Client: One methionine stands out in the site I want to cover. It is the only one there, a greasy side chain on a helix with charged residues around it. The target is the iron-only hydrogenase system regulator, a bacterial protein, and my starting binder is an antibody Fv.
Target sequence: MDSRVSVISIIIKDEEAAGTVNELLHEFRQYIVGRMGIPYRERKVSIISVVLDAPGDVTSSLSGKLGMIDGVSAKTLTAKM
Starting binder, heavy chain (HC) and light chain (LC): VH: QVQLQESGPGLVKPSETLSLTCSVSGGSVSDFSGTWIRQPPGKGLEWVGYILPSEDTEYNPSLKSRITISVAPSKNHFSLELTSMTAADTAVYYCARMSLKRGIWVSYWGQGTLVTVSS VL: DIVMTQSPVSLPVTPGEPASISCNSSQSLQLGGERIYLDWYLQKPGQSPKLMIYLASKRYFGVPDRFSGSGSGTDFTLKISRVEAEDVGVYYCMQLNQAPFTFGPGTRVDIK

Consultant: That methionine is target Met68. HC Tyr50 and Trp105 and LC Phe101 all pack on it. Around it, HC Arg97 pairs with target Asp70, HC Asp56 with target Lys75, and LC Arg35 with target Glu23 and Glu27. Residues are numbered sequentially along each chain. Everything said here about structure or binding is computed, not measured.

Client: Should I expect HC Arg97Leu with LC Tyr37Ala to boost binding? Arg97 forms a salt bridge with target Asp70, while Tyr37 hydrogen-bonds to target Glu27 and packs on Glu27 and Lys65.

Consultant: No, expect a steep decline, according to the prediction. The model cannot place this variant reliably, so there are no new contacts to interpret. A plausible reason is that leucine cannot pair with an acid and alanine is too small to replace tyrosine, but the two losses aren't separated. The baseline stays as it was.

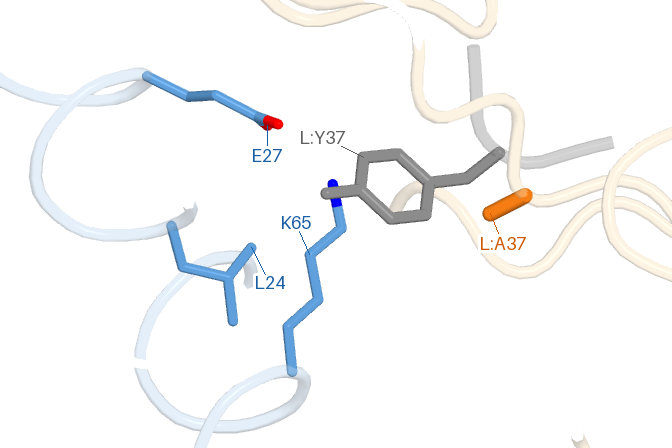
LC Tyr37Ala near target Leu24, Glu27 and Lys65, with the old side chain in gray, the new one in orange and the target's residues in blue. Only one of the repeated predictions is pictured each time, with dashes for its possible hydrogen bonds; the text goes by what most predictions agree on, which may be fewer bonds.

Client: I was wondering whether HC Asp56Tyr plus LC Leu31Phe makes this a weaker binder. Asp56 forms a salt bridge with target Lys75, and Leu31 packs on target Asp57 and Val58.

Consultant: Not weaker, just equivalent, as predicted. Tyr56 finds no lasting partner on the target, but Phe31 packs on target Phe28, Val58 and Ser61. The larger aromatic surface may offset the lost charge pair. The baseline is unchanged.

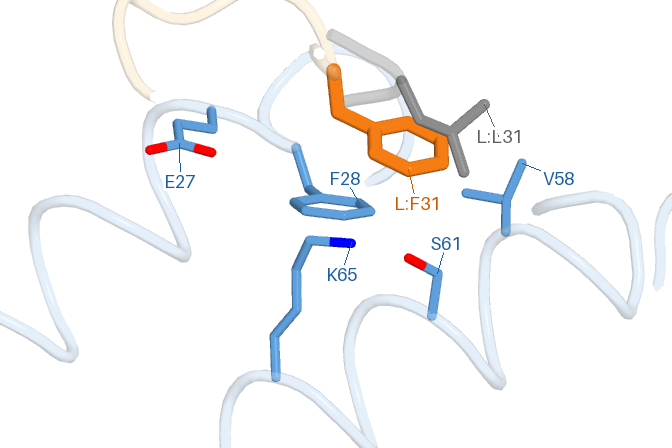
LC Leu31Phe near target Glu27, Phe28, Val58, Ser61 and Lys65, with the old binder laid onto the new pose.

Client: Would ordering HC Arg97Lys and Leu100Glu together give me a better binder than I have now? Arg97 pairs with target Asp70. Leu100 packs on target Thr20 and Ile69, and its backbone hydrogen-bonds with Met68 and Asp70.

Consultant: No, a worse binder is predicted. Lys97 keeps the salt bridge to Asp70, but Glu100 brings a second negative charge close to that same aspartate. Repulsion there is the likely problem, though HC Arg102 also loses its salt bridge with target Glu16. The substitutions are not adopted.

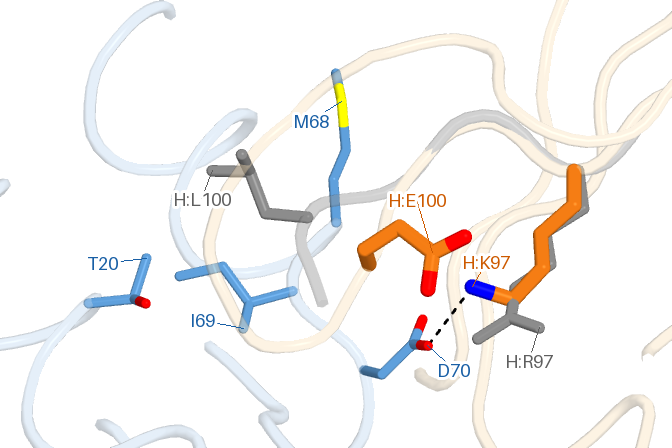
HC Leu100Glu and Arg97Lys near target Thr20, Met68, Ile69 and Asp70.

Client: Is HC Asp56Glu with LC Tyr37Arg a gain or a loss for binding, in your view? Asp56 has its salt bridge with target Lys75, and Tyr37 touches target Glu27 and Lys65.

Consultant: Seemingly neither; the prediction is a wash. Glu56 still packs on Lys75 but no longer forms the salt bridge. Arg37 gains a salt bridge with Glu27, yet sits close to the like-charged Lys65, so attraction and repulsion may roughly cancel. The baseline stands.

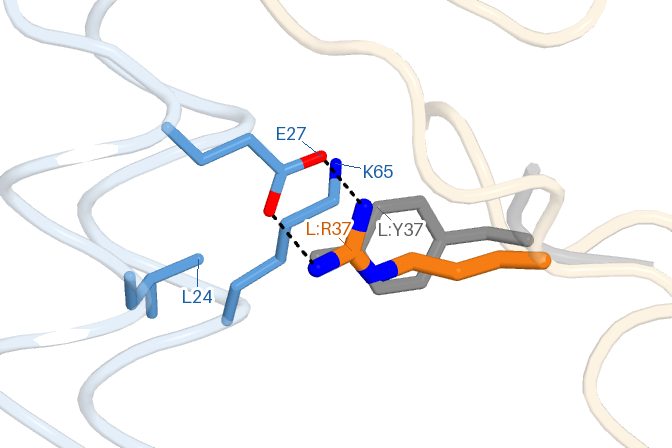
LC Tyr37Arg near target Leu24, Glu27 and Lys65.

Client: Can you tell me whether HC Ser33Ile, HC Trp105Tyr and LC Leu31Asn together improve or worsen binding? Ser33 only grazes target Met68, Trp105 packs on it, and Leu31 packs on target Asp57 and Val58.

Consultant: Neither; it looks neutral in the prediction. The binder settles into a shifted pose. Ile33 now packs on Met68 while Tyr105 loses its hold there, so one greasy contact may stand in for another. Asn31 packs on target Glu27 and Phe28, and its backbone hydrogen-bonds to Gln30. None of the three is carried forward.

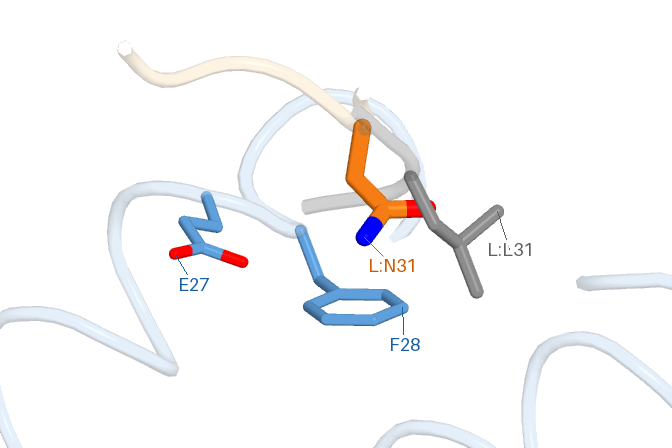
LC Leu31Asn near target Glu27 and Phe28, with the old binder laid onto the new pose.

Client: Will HC Leu52Ile, HC Trp105Phe and LC Arg35Leu let the binder engage the target more strongly? Leu52 packs on target Gly67, Trp105 on Met68, and Arg35 forms salt bridges with Glu23 and Glu27.

Consultant: No, far less strongly, by the prediction. Ile52 keeps its contact with Gly67, Phe105 loses Met68, and Leu35 merely grazes the two glutamates. Losing the positive charge at LC 35 is the leading suspect, since Tyr105 also lost Met68 in a variant predicted equivalent. The baseline keeps all three original residues.

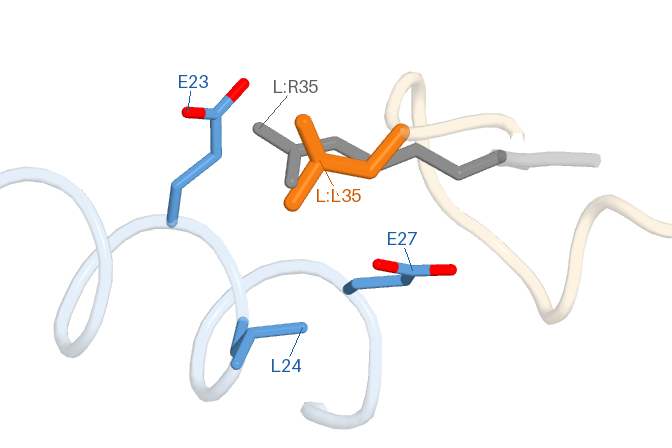
LC Arg35Leu near target Glu23, Leu24 and Glu27.

Client: Should I expect LC Gly32Tyr, Gly33Arg and Tyr37Asn to boost binding? The two glycines lie lightly against the target around Glu27, and Tyr37 hydrogen-bonds to Glu27 and packs on Glu27 and Lys65.

Consultant: No, expect a decline; the variant is predicted worse. Neither Tyr32 nor Arg33 makes a lasting contact, and Asn37 only brushes Lys65. Asparagine is smaller and lacks the aromatic ring, which may explain part of the loss, but the glycine changes could contribute too. Nothing is adopted.

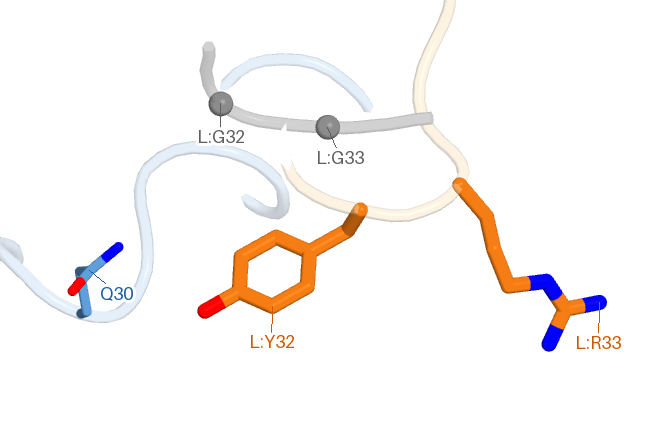
LC Gly32Tyr and Gly33Arg near target Gln30, with the old binder laid onto the new pose.

Client: I was wondering whether LC Phe101Leu, on its own, makes this a weaker binder of the target. Phe101 packs on target Met68.

Consultant: Not weaker; stronger, in fact, is the prediction. Because this is a single substitution, the effect belongs to it. The contacts don't explain it: Leu101 touches Met68 only lightly, and backbone hydrogen bonds from HC Gly103 to target Thr20 and from LC Asn97 to target Lys65 drop out. Leu101 joins the baseline.

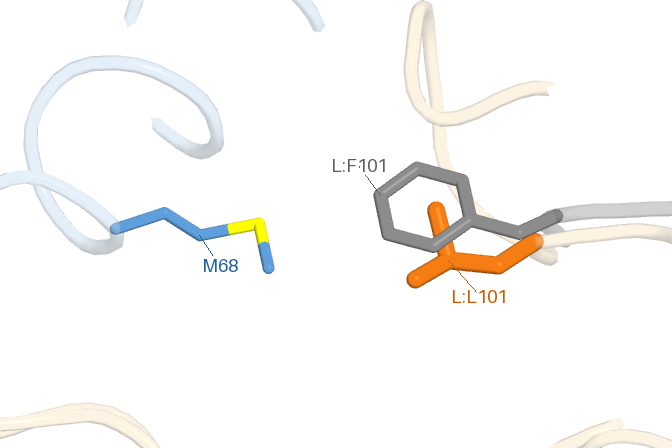
LC Phe101Leu near target Met68.

Client: Would ordering HC Ser54Leu, HC Leu100Arg and LC Gly32Phe give me a better binder than this new baseline? Ser54 packs on target Lys75. Leu100 packs on Thr20 and has backbone bonds with Met68 and Asp70. Gly32 sits lightly near Glu27, Phe28 and Gln30.

Consultant: No, a worse binder is predicted, even though the contacts look richer. Leu54 packs on target Ser73 and Lys75, Arg100 keeps the backbone bonds and adds a salt bridge with Glu23, and Phe32 packs on Phe28, Asp57, Val58 and Ser61. Nothing in that list accounts for the loss, or says which substitution causes it. The baseline keeps Leu101 and takes none of these.

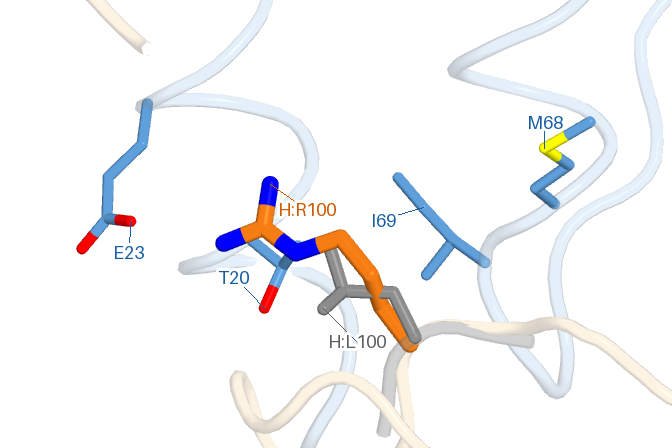
HC Leu100Arg near target Thr20, Glu23, Met68 and Ile69.

Client: Is HC Pro53Ile with Met98Leu and Leu100Arg a gain or a loss for binding? Pro53 packs on target Ser73, Met98 barely reaches Met68, and Leu100 has the contacts you just described.

Consultant: Seemingly a gain, as predicted. Ile53 packs on target Asp70, Gly71 and Val72. Leu98 changes little. Arg100 again pairs with Glu23 and keeps its backbone bonds. Added greasy surface at 53 and opposite charge at 100 may both help, but Arg100 also appeared in the previous, weaker variant, so it can't claim the credit alone. All three join the baseline.

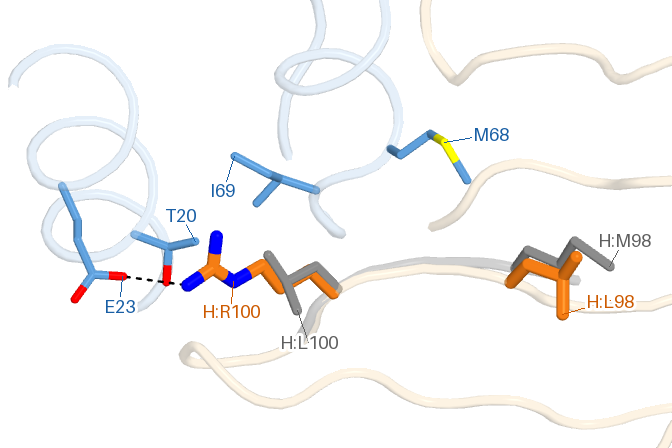
HC Leu100Arg and Met98Leu near target Thr20, Glu23, Met68 and Ile69.

Client: Can you tell me whether HC Ser33Ile plus Ser54Trp improves or worsens binding? Ser33 lightly touches target Gly67 and Met68, and Ser54 packs on Lys75.

Consultant: Worsens it, according to the prediction. Ile33 packs on Met68, but Trp54 leaves Lys75 for target Ile11, Lys13 and Val45. Nearby, HC Leu52 loses Gly67 and HC Asp31 loses its backbone bond with Gly71. The bulk of tryptophan probably disturbs its neighbours, though Ile33 isn't ruled out. Both serines stay in the baseline.

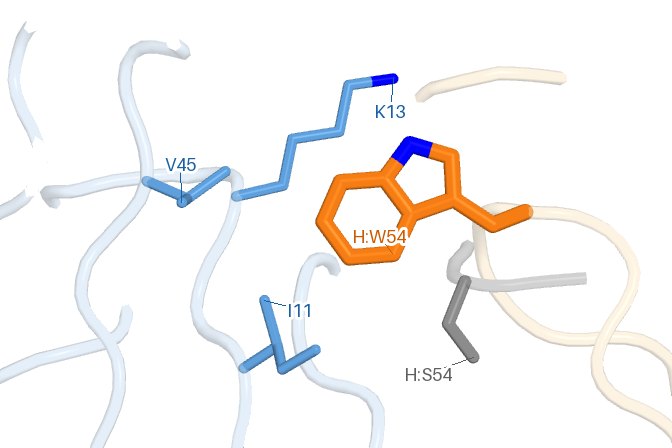
HC Ser54Trp near target Ile11, Lys13 and Val45, with the old binder laid onto the new pose.

Client: Will HC Ile53Phe, HC Arg97Tyr and LC Tyr37Arg let the binder engage the target more strongly? Ile53 packs on target Asp70, Gly71 and Val72, Arg97 pairs with Asp70, and Tyr37 holds Glu27 and Lys65.

Consultant: No, much less strongly, is the prediction. The model gives no dependable placement, so the new contacts can't be read. Losing the positive charge opposite Asp70 is a reasonable suspect, as tyrosine can't form that salt bridge, but Phe53 may share the blame. The baseline is untouched.

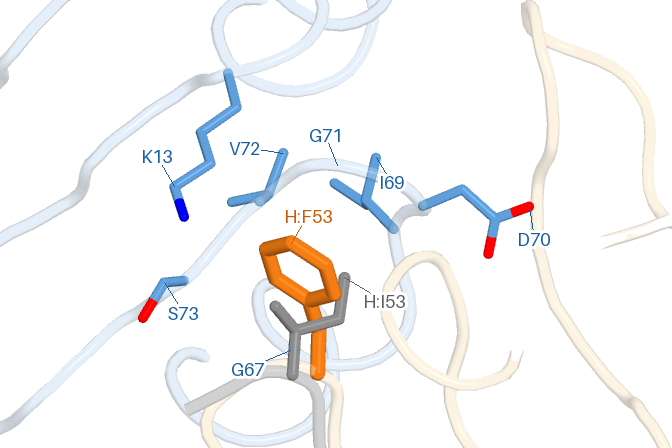
HC Ile53Phe near target Lys13, Gly67, Ile69, Asp70, Gly71, Val72 and Ser73.

Client: Should I expect HC Arg97Trp, LC Gly32Ser and LC Tyr37Asp to boost binding? Arg97 pairs with target Asp70, Gly32 barely touches Glu27, Gln30 and Tyr31, and Tyr37 holds Glu27 and Lys65.

Consultant: No, expect a large decline, by the prediction. Trp97 still hydrogen-bonds to and packs on Asp70, but without a salt bridge. The Ser32 side chain hydrogen-bonds to the backbone of Glu27. Asp37 pairs with Lys65 but gives up Glu27, and LC Arg35 loses its salt bridge with Glu23. The disturbed charge pairing likely matters, without showing which substitution costs most. None is kept.

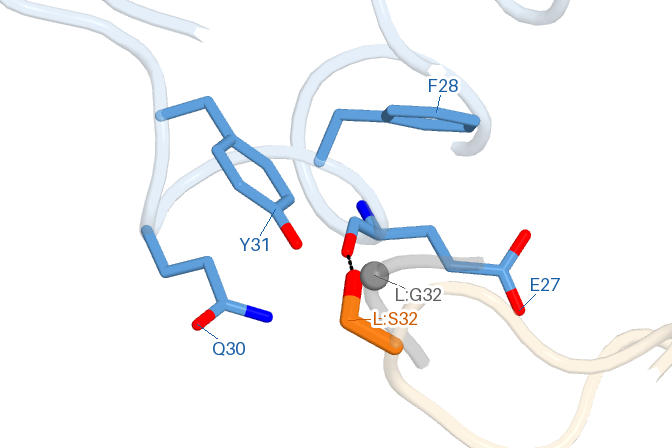
LC Gly32Ser near target Glu27, Phe28, Gln30 and Tyr31.

Client: I was wondering whether HC Ile53Pro, HC Arg100Phe and LC Tyr37Phe make this a weaker binder. Ile53 packs on target Asp70, Gly71 and Val72, Arg100 pairs with Glu23 and packs on Thr20 and Ile69, and Tyr37 holds Glu27 and Lys65.

Consultant: Not weaker, just equivalent, as predicted. Pro53 packs on Gly67 and Val72. Phe100 loses Glu23 but packs on Ile69 and keeps the backbone bonds with Met68 and Asp70. Phe37, lacking the hydroxyl, loses the hydrogen bond to Glu27 but still packs on Lys65. The retained packing and backbone bonds may be enough to hold binding level. The baseline remains as it was.

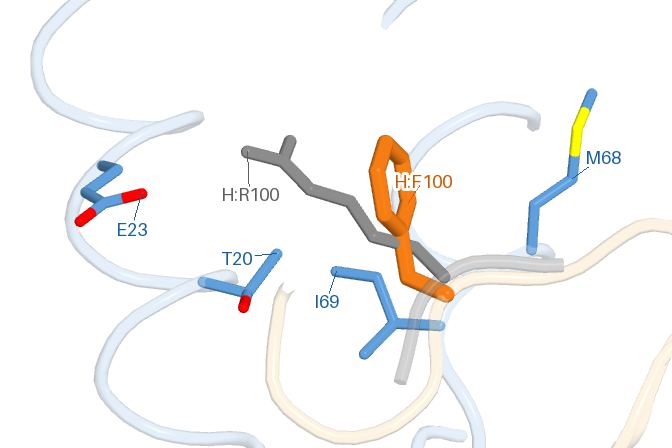
HC Arg100Phe near target Thr20, Glu23, Met68 and Ile69.

Client: Would ordering HC Asp56Tyr, HC Arg100Lys and LC Gly32Ala give me a better binder than I have now? Asp56 packs on and pairs with target Lys75, Arg100 pairs with Glu23, and Gly32 barely touches the target.

Consultant: No, a worse binder is predicted. Tyr56 has no lasting contact. Lys100 keeps Thr20 and the backbone bonds but not the Glu23 salt bridge, and Ala32 packs on target Phe28. Two charge pairs are gone, yet Tyr56 and the uncharged Phe100 each appeared in variants predicted equivalent, so the cause stays open. No substitution is adopted.

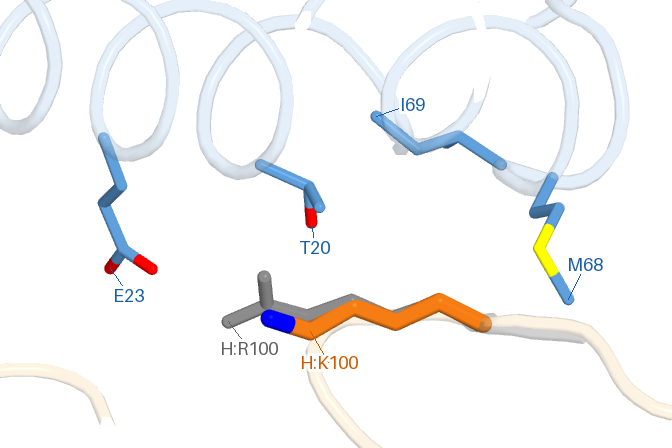
HC Arg100Lys near target Thr20, Glu23, Met68 and Ile69.

Client: Is HC Gly34Arg with LC Glu34Gly a gain or a loss for binding? Neither residue has a lasting contact with the target in the baseline.

Consultant: Seemingly a gain, as predicted. Arg34 still makes no lasting contact, and LC Gly34 only brushes target Glu27. Removing a negative charge near that glutamate may ease repulsion, but the two substitutions aren't separated, and HC Arg100 loses its salt bridge with Glu23. Both join the baseline.

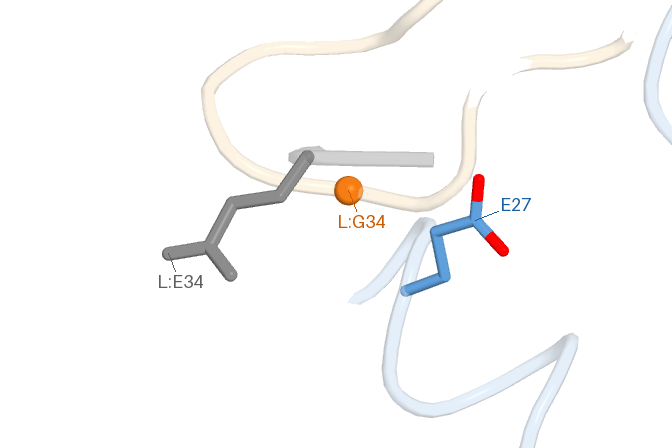
LC Glu34Gly near target Glu27.

Client: So which design is the overall best, and what does it carry?

Consultant: This latest baseline, predicted to bind far better than the start. It carries HC Gly34Arg, Pro53Ile, Met98Leu and Leu100Arg, with LC Glu34Gly and Phe101Leu.
Final design: VH: QVQLQESGPGLVKPSETLSLTCSVSGGSVSDFSRTWIRQPPGKGLEWVGYILISEDTEYNPSLKSRITISVAPSKNHFSLELTSMTAADTAVYYCARLSRKRGIWVSYWGQGTLVTVSS VL: DIVMTQSPVSLPVTPGEPASISCNSSQSLQLGGGRIYLDWYLQKPGQSPKLMIYLASKRYFGVPDRFSGSGSGTDFTLKISRVEAEDVGVYYCMQLNQAPLTFGPGTRVDIK

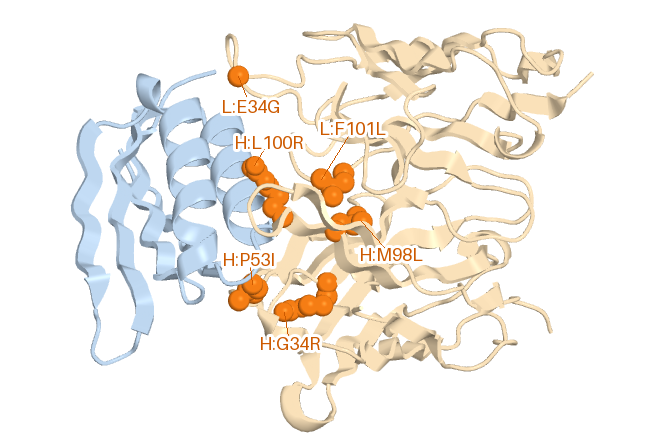
The whole final complex, target in pale blue and binder in pale orange, with the side chains that differ from the start as orange spheres.

Client: What, then, does this target want from a binder?

Consultant: The predictions favor matching its charges first. At HC 97, keep arginine facing target Asp70: leucine, tyrosine and tryptophan all appear in variants predicted far worse, though always with other changes. Lysine keeps the salt bridge but is untested alone. At LC 35, keep arginine for Glu23 and Glu27. HC Asp56 suits Lys75, but looks helpful rather than essential.

At HC 100, the backbone bonds with Met68 and Asp70 persist with leucine, arginine, phenylalanine or lysine. Arginine is in the best design, while glutamate beside Asp70 is best avoided. At LC 37, tyrosine is the safe choice for Glu27 and Lys65; phenylalanine and arginine each appear in an equivalent variant, whereas alanine, asparagine and aspartate appear only in losing ones.

Near Met68, leucine at LC 101 is the one clearly isolated gain. At HC 53, isoleucine covers Asp70 to Ser73, although proline also holds up. Keep HC 54 small, since leucine and tryptophan both came with losses, and leave LC Gly32 alone, since every replacement did too. HC Arg102, facing Glu16, and HC Ser99, bonded to Asp70, were never varied, so the sensible course is to keep them.